The target was a VOC domain-containing protein from an Acidobacteriota bacterium.

Target sequence: MNSMVDSLFDQYDRGRMTRRHLVQALAALVLPTPALAQDGARASGPIVRGLSVNHVALTVSDVPRSFAFYQRLFGVTKGWPATDAGTGIHMDLPDGYISIDSVAGQKGVITHFAVAVDRMDRVAAKRLADKINSELPDAKARDAYQANTGGSTVNLRDPDGFFVQISSKDGR

Starting minibinder: EEDVLNALDNFFFNGKILIKNYDIFEEALEKLGLKTVSDFRENLEDFKEFAKSKGIDDDVDETISDFLDYISR

In silico complex, binder last:
């Protein structure tokens, strides 16, 4: 453990990994394994630990105009757009992004927000959706997978009907 | 073979469909028991009829065409 931690910090200090990769590697080393976790059932903590607001998604009437507005206001940069977004833009901030897209007949709406969790592959997404539905059945959680990006998410509704997405820290 | 609700969710969470139309599409898929993209393609007329009965406007054909194009990518 200690020698591996020292190696990770050395790699970061030498510029051989990003801060995000260092944080991820350290989390993998110090997080309890399932065998070490004391399963106190309902008192053992949250269904899943949220790490950050990953993004907020907006429907706007004019994507280039909105991009120019937020670029001037906050200095956002274009992030990776999903291939499927086509006309949409991810506007990157240092920790998270704002997604904008257009669809006729809708504007000035937040369509969903997303919370990042540590890891999410297809198996983890399915298990998380099942666990959410078991404990919070009105959420109607569903896992989703995009073959073209390899990304997995869990999508659900909050008690007031907001669409909520759960994604990995490095995923969409 | 491909899960059609998975495809619909990706279509919505990538900002491609109105919120109200997503709710109607979801309900139609559930009520008609359509599980796969193949089920959806084979039952388009029933799907359209359900969607129109729930108040999707004259653009339902265009929205379905956009969704089918999205699935094919």
């Amino acid at each position: 453990m200690n020698s591996m931690v020292d190696s990770l910090f050395d790699q970061y200090d030498r510029g051989r990994m990003t801060r995000r990769h260092l944080v991820q590697a350290l989390a993998a080393l110090v997080l309890p394994t399932p065998a070490l976790a004391q399963d106190g059932a309902r008192a053992s903590g949250p269904i899943v630990r949220g790490l950050s607001v990953n993004h907020v998604a907006l429907t706007v009437s004019d994507v280039p105009r909105s991009f120019a507005f937020y670029q001037r206001l906050f200095g956002v940069t274009k992030g990776w757009p999903a291939t499927d977004a086509g006309t949409g833009i991810h506007m990157d901030l240092p920790d998270g992004y704002i997604s904008i897209d257009s669809v006729a007949g809708q504007k000035g709406v937040i369509t969903h927000f997303a919370v990042a969790v540590d890891r999410m592959d297809r198996v983890a997404a399915k298990r998380l959706a099942d666990k959410i539905n078991s404990e919070l059945p009105d959420a109607k959680a569903r896992d989703a997978y995009q073959a073209n990006t390899g990304g997995s998410t869990v999508n659900l509704r909050d008690p007031d009907g907001f669409f909520v997405q759960i994604s990995s820290k490095d995923g969409r | 073979e491909e899960d059609v609700l998975n495809a619909l969710d990706n279509f919505f969470f990538n900002g491609k469909i109105l919120i109200k139309n997503y709710d109607i599409f979801e309900e139609a898929l559930e009520k008609l028991g359509l599980k796969t993209v193949s089920d959806f393609r084979e039952n388009l007329e029933d799907f359209k009829e359900f969607a129109k009965s729930k108040g999707i406007d004259d653009d339902v054909d265009e929205t379905i065409s956009d969704f089918l194009d999205y699935i094919s990518r």

Every structure and every effect on binding here came from computation, not from an experiment.

## Mutant 1

We began with methionine in place of the binder's Phe13 and asparagine in place of Asp23. The change was predicted to be about neutral for binding. Methionine kept the ring's packing against target His112 and Asn155 but lost Phe163 and Gln165, while asparagine traded a salt bridge to target Arg157 for a hydrogen bond. A new bridge from binder Glu30 to target Lys140 may have compensated. The starting design remained the running best.

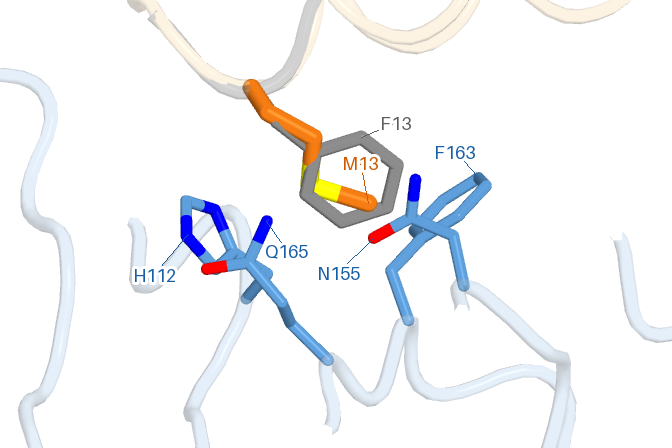
Methionine in place of Phe13 near target His112, Asn155, Phe163 and Gln165, with the old side chain gray, the new one orange and target residues blue. Throughout, dashed lines are the polar contacts of just the one model drawn; the discussion ignores those that don't recur across predictions.

## Mutant 2

With tyrosine in place of Phe13 and leucine in place of Gly15, the binder was expected to bind far worse. No reliable pose emerged. The loop glycine had grazed target Asp101, Ser102 and Val103, so leucine may have crowded that spot.

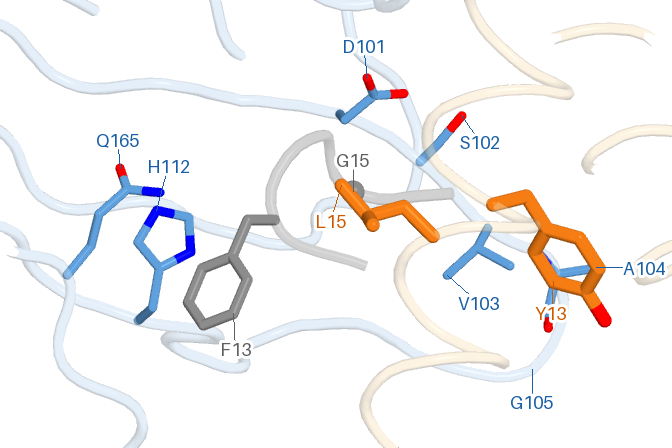
Tyrosine in place of Phe13 and leucine in place of Gly15, laid onto the earlier pose near target Asp101, Val103 and His112.

## Mutant 3

Against the running best, tyrosine in place of Asp9 with isoleucine in place of Gly15 lost heavily on predicted affinity. The complex could not be modelled with confidence. Either removing the charge that paired with target Arg142 or stiffening the loop could have been responsible.

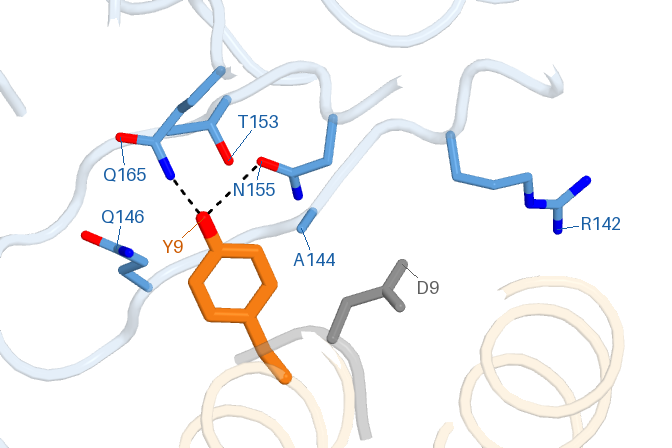
Tyrosine in place of Asp9, near target Arg142, Ala144 and Asn155.

## Mutant 4

Putting glutamine in place of both Asn6 and Lys16 was roughly neutral for computed binding. Position 6 moved its hydrogen bond along the target backbone, from Tyr145 to Asp143. Position 16 lost its salt bridge to target Asp101, perhaps offset by binder Glu30 pairing with target Lys140. Neither swap was kept.

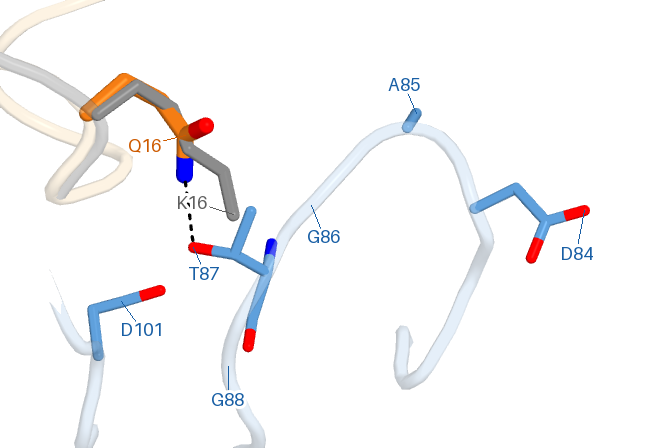
Glutamine in place of Lys16, near target Gly86, Thr87 and Asp101.

## Mutant 5

Given aspartate in place of Asn6 and leucine in place of Ile19, the binder was predicted to bind much worse. Asn6 had hydrogen-bonded to target Tyr145's backbone, and Ile19 had rested against target Gln106 and Phe163. These looked like modest swaps, and without a trustworthy pose, contacts could not explain the drop.

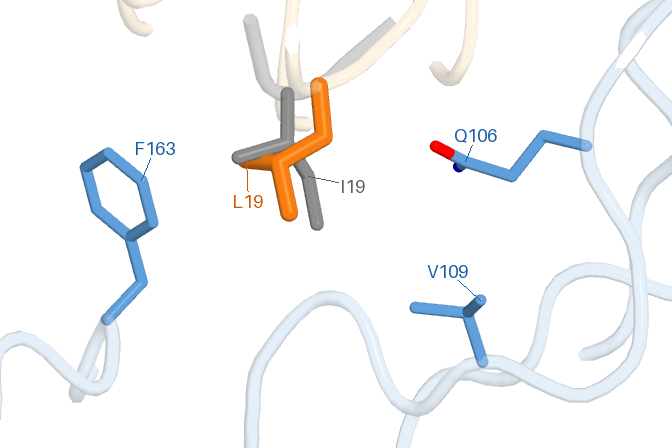
Leucine in place of Ile19, near target Gln106, Val109 and Phe163.

## Mutant 6

Methionine in place of Phe13 with lysine in place of Asp23 lost to the running best on modelled affinity. Met13 made backbone hydrogen bonds to target Thr111 and His112, but Lys23 found no lasting partner, and binder Asn6 and Asn10 let go of target Tyr145. Only position 23 differed from mutant 1, suggesting that positive charge was unwelcome beside target Arg157.

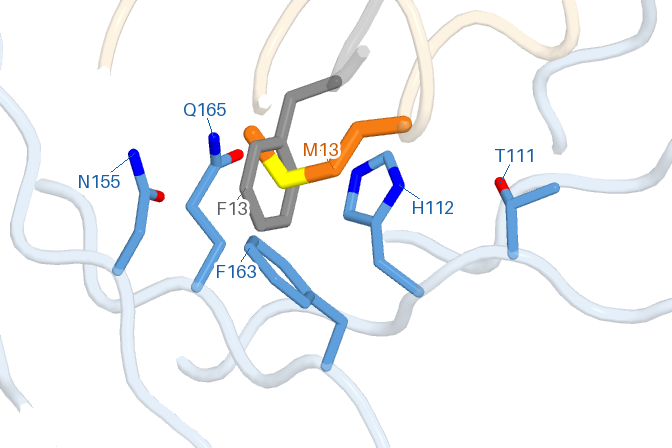
Methionine in place of Phe13, near target Thr111, His112, Asn155 and Phe163.

## Mutant 7

Phenylalanine in place of Asp9 with aspartate in place of Tyr22 hurt predicted binding severely, leaving the pose uncertain. Both old residues had held target Arg142, and Tyr22 had also leaned on target Phe163. The swaps probably dismantled that cluster.

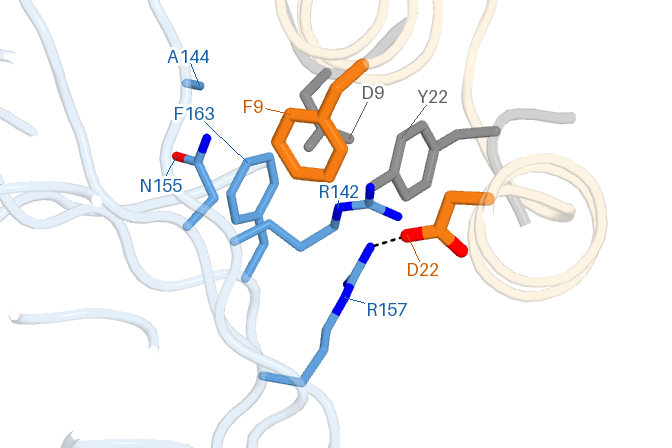
Phenylalanine in place of Asp9 and aspartate in place of Tyr22, near target Arg142 and Phe163.

## Mutant 8

With serine in place of Leu18 and leucine in place of Ile71, the binder was expected to bind far better, and this became the running best. In the loop, Leu18 had touched target Val103, Gly105 and Gln106; serine kept only Gln106. Position 71, in the fourth helix, made no lasting target contact either way, while binder Tyr70 released target Asp84. A small polar residue may have suited the loop, but the contacts did not explain the gain.

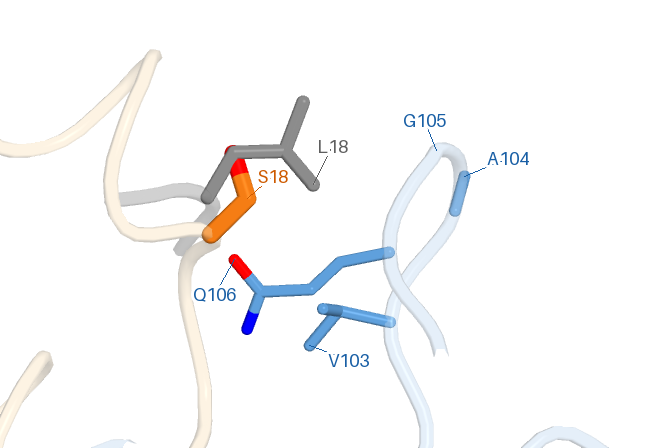
Serine in place of Leu18, near target Val103, Gly105 and Gln106.

## Mutant 9

Against this new running best, leucine in place of Phe12 with glutamine in place of Gly15 lost on predicted affinity. Leucine still met target Phe163, and glutamine added hydrogen bonds to target Leu58, Thr59 and Thr111. However, binder Asn6 lost its bond to target Tyr145, and binder Asn10 and Asn14 parted from target Gln146. Accommodating glutamine may have shifted the first helix.

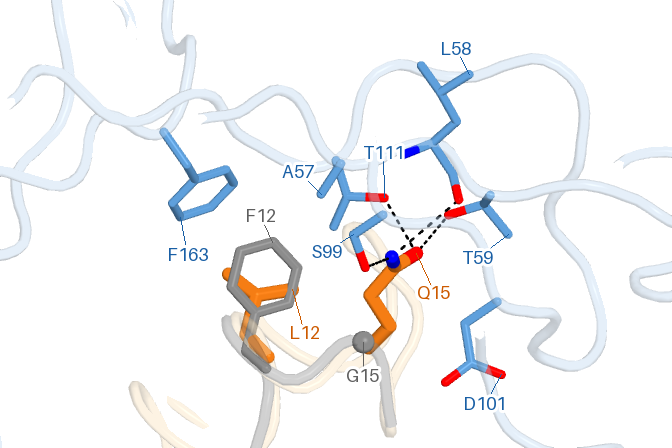
Leucine in place of Phe12 and glutamine in place of Gly15, near target Leu58, Thr59, Thr111 and Phe163.

## Mutant 10

Alanine in place of Phe13 with proline in place of Ile17 greatly weakened computed binding and gave no dependable pose. Alanine removed the ring lying against target His112 and its neighbours. Ile17 had only brushed target Val103, but proline could have distorted the loop.

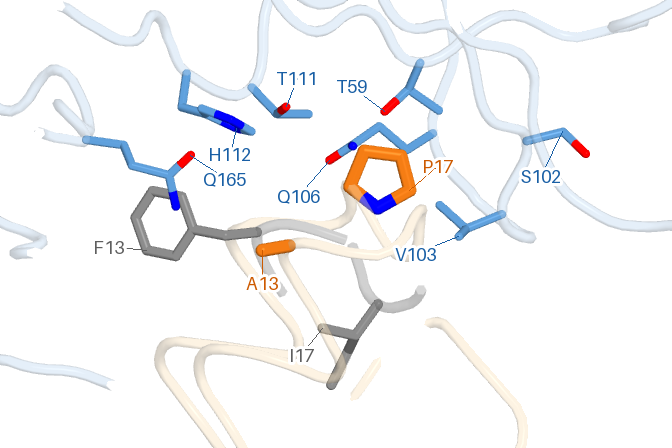
Alanine in place of Phe13 and proline in place of Ile17, laid onto the earlier pose near target Val103, His112 and Gln165.

## Mutant 11

Given asparagine in place of Lys16 and glutamate in place of Tyr22, the binder was predicted to bind far worse. It could not be placed reliably. Lys16 had engaged target Thr87 and Asp101, but mutant 4 had tolerated its loss. Suspicion therefore fell on trading Tyr22's ring for an acid beside target Phe163, as in mutant 7.

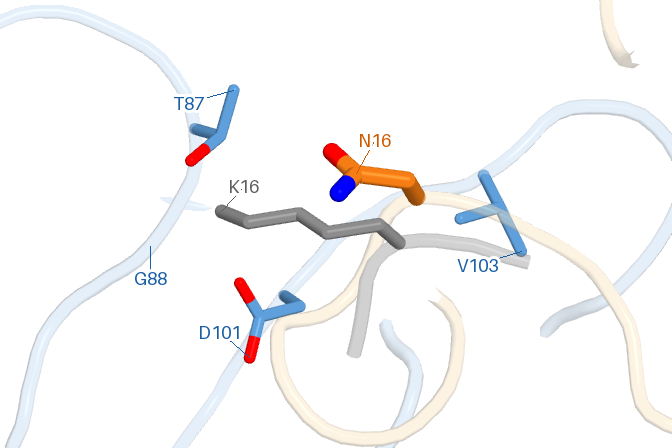
Asparagine in place of Lys16, laid onto the earlier pose near target Thr87 and Asp101.

## Mutant 12

Phenylalanine in place of Asn6 with leucine in place of Asp23 trailed the running best on modelled affinity. Leucine settled against target Phe163, which Asp23 had only skimmed. Phe6, however, gave up asparagine's contacts with target Ala144 and Tyr145, and binder Asn14 lost its bond to target Gln146. The added packing apparently did not repay those losses.

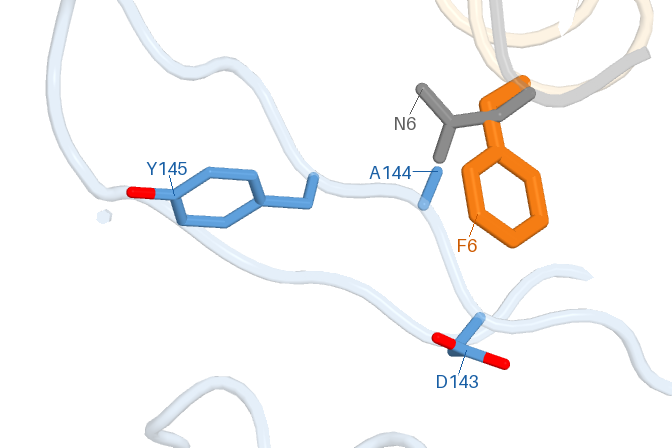
Phenylalanine in place of Asn6, near target Asp143, Ala144 and Tyr145.

## Mutant 13

Histidine in place of Phe12 with alanine in place of Gly15 hurt predicted binding. Histidine kept contact with target Phe163, and alanine pressed against target Asp101, but binder Asn6, Asn14 and Lys16 lost hydrogen bonds. Even a methyl group may have nudged the loop, though the more polar ring could also have mattered.

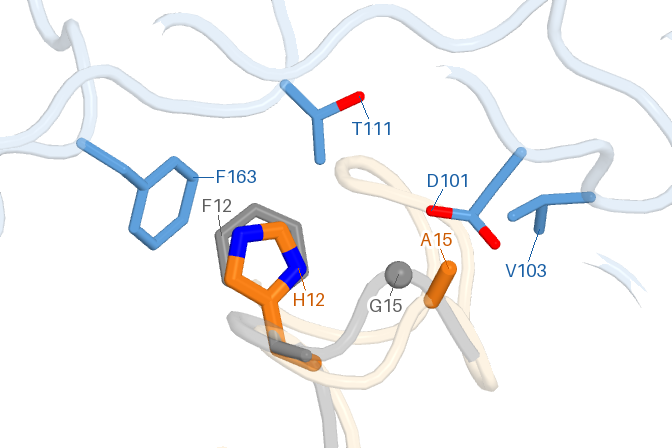
Histidine in place of Phe12 and alanine in place of Gly15, near target Asp101 and Phe163.

## Mutant 14

With tyrosine in place of Phe13 and serine in place of Thr63, the binder was expected to bind better, and both swaps joined the running best. Tyrosine met the same target residues as phenylalanine: His112, Asn155, Phe163 and Gln165. Position 63 had no steady partner on the target, before or after. Tyrosine's hydroxyl may have suited that largely polar patch, although no new contact explained the gain. In hindsight, Leu15 was the likelier problem in mutant 2.

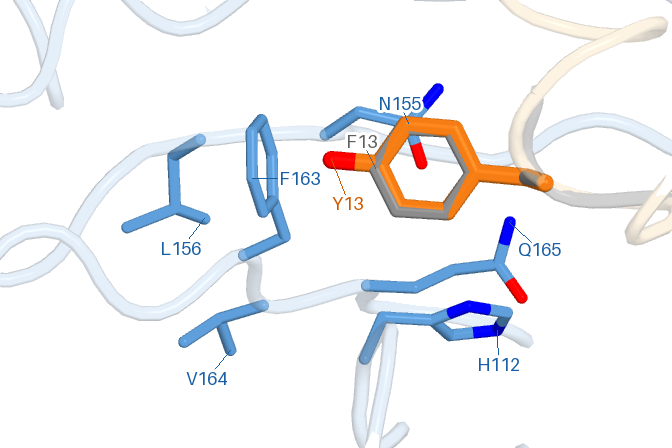
Tyrosine in place of Phe13, near target His112, Asn155, Phe163 and Gln165.

## Mutant 15

Against the running best, phenylalanine in place of Tyr13 with leucine in place of Ser18 lost by a wide margin on predicted affinity. The ring kept its partners and leucine regained target Val103 and Gly105, so contacts gave no clear reason. Binder Ser63 and Leu71 were still present, suggesting that position 13, position 18 or both underlay much of the earlier gains.

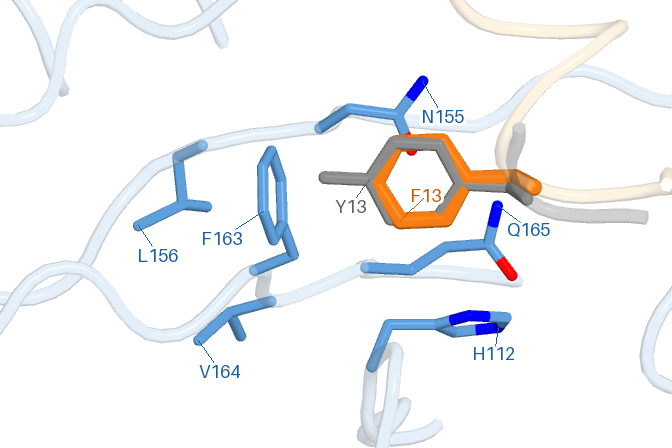
Phenylalanine in place of Tyr13, near target His112, Asn155, Phe163 and Gln165.

## What the predictions favored

Mutant 14 was the overall best, predicted to bind far better than the start, with a confidently modelled interface. It carried Tyr13, Ser18, Ser63 and Leu71.

Final sequence: EEDVLNALDNFFYNGKISIKNYDIFEEALEKLGLKTVSDFRENLEDFKEFAKSKGIDDDVDESISDFLDYLSR

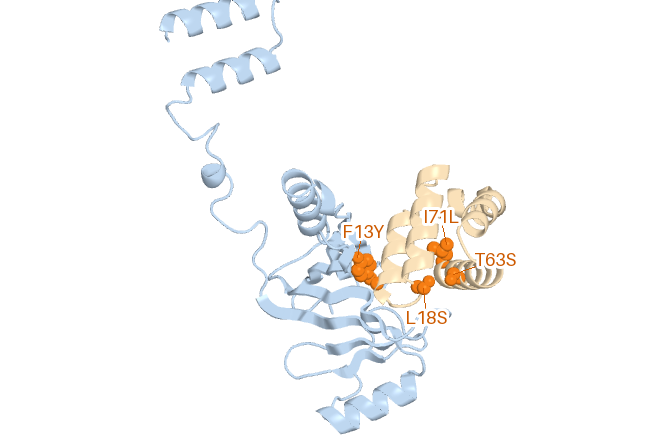
The final complex, with the target pale blue, the binder pale orange and side chains that differ from the start as orange spheres.

The predictions favored aromatic binder residues at 12, 13 and 22 around target Phe163, with acids at 9 and 26 facing target Arg142. They also favored an amide at 6 to hydrogen-bond with the target backbone, alongside binder Asn10, and aspartate or asparagine at 23 beside target Arg157. The best combination paired Tyr13 with a small polar Ser18 and retained Gly15 and Ile19, while Lys16 appeared replaceable.

Because the swaps came in pairs, single-position lessons remained inferences. The changes to avoid in the binder appeared to be any side chain at 15, alanine at 13, an acid at 22, positive charge at 23, and aromatic rings at 6 or 9.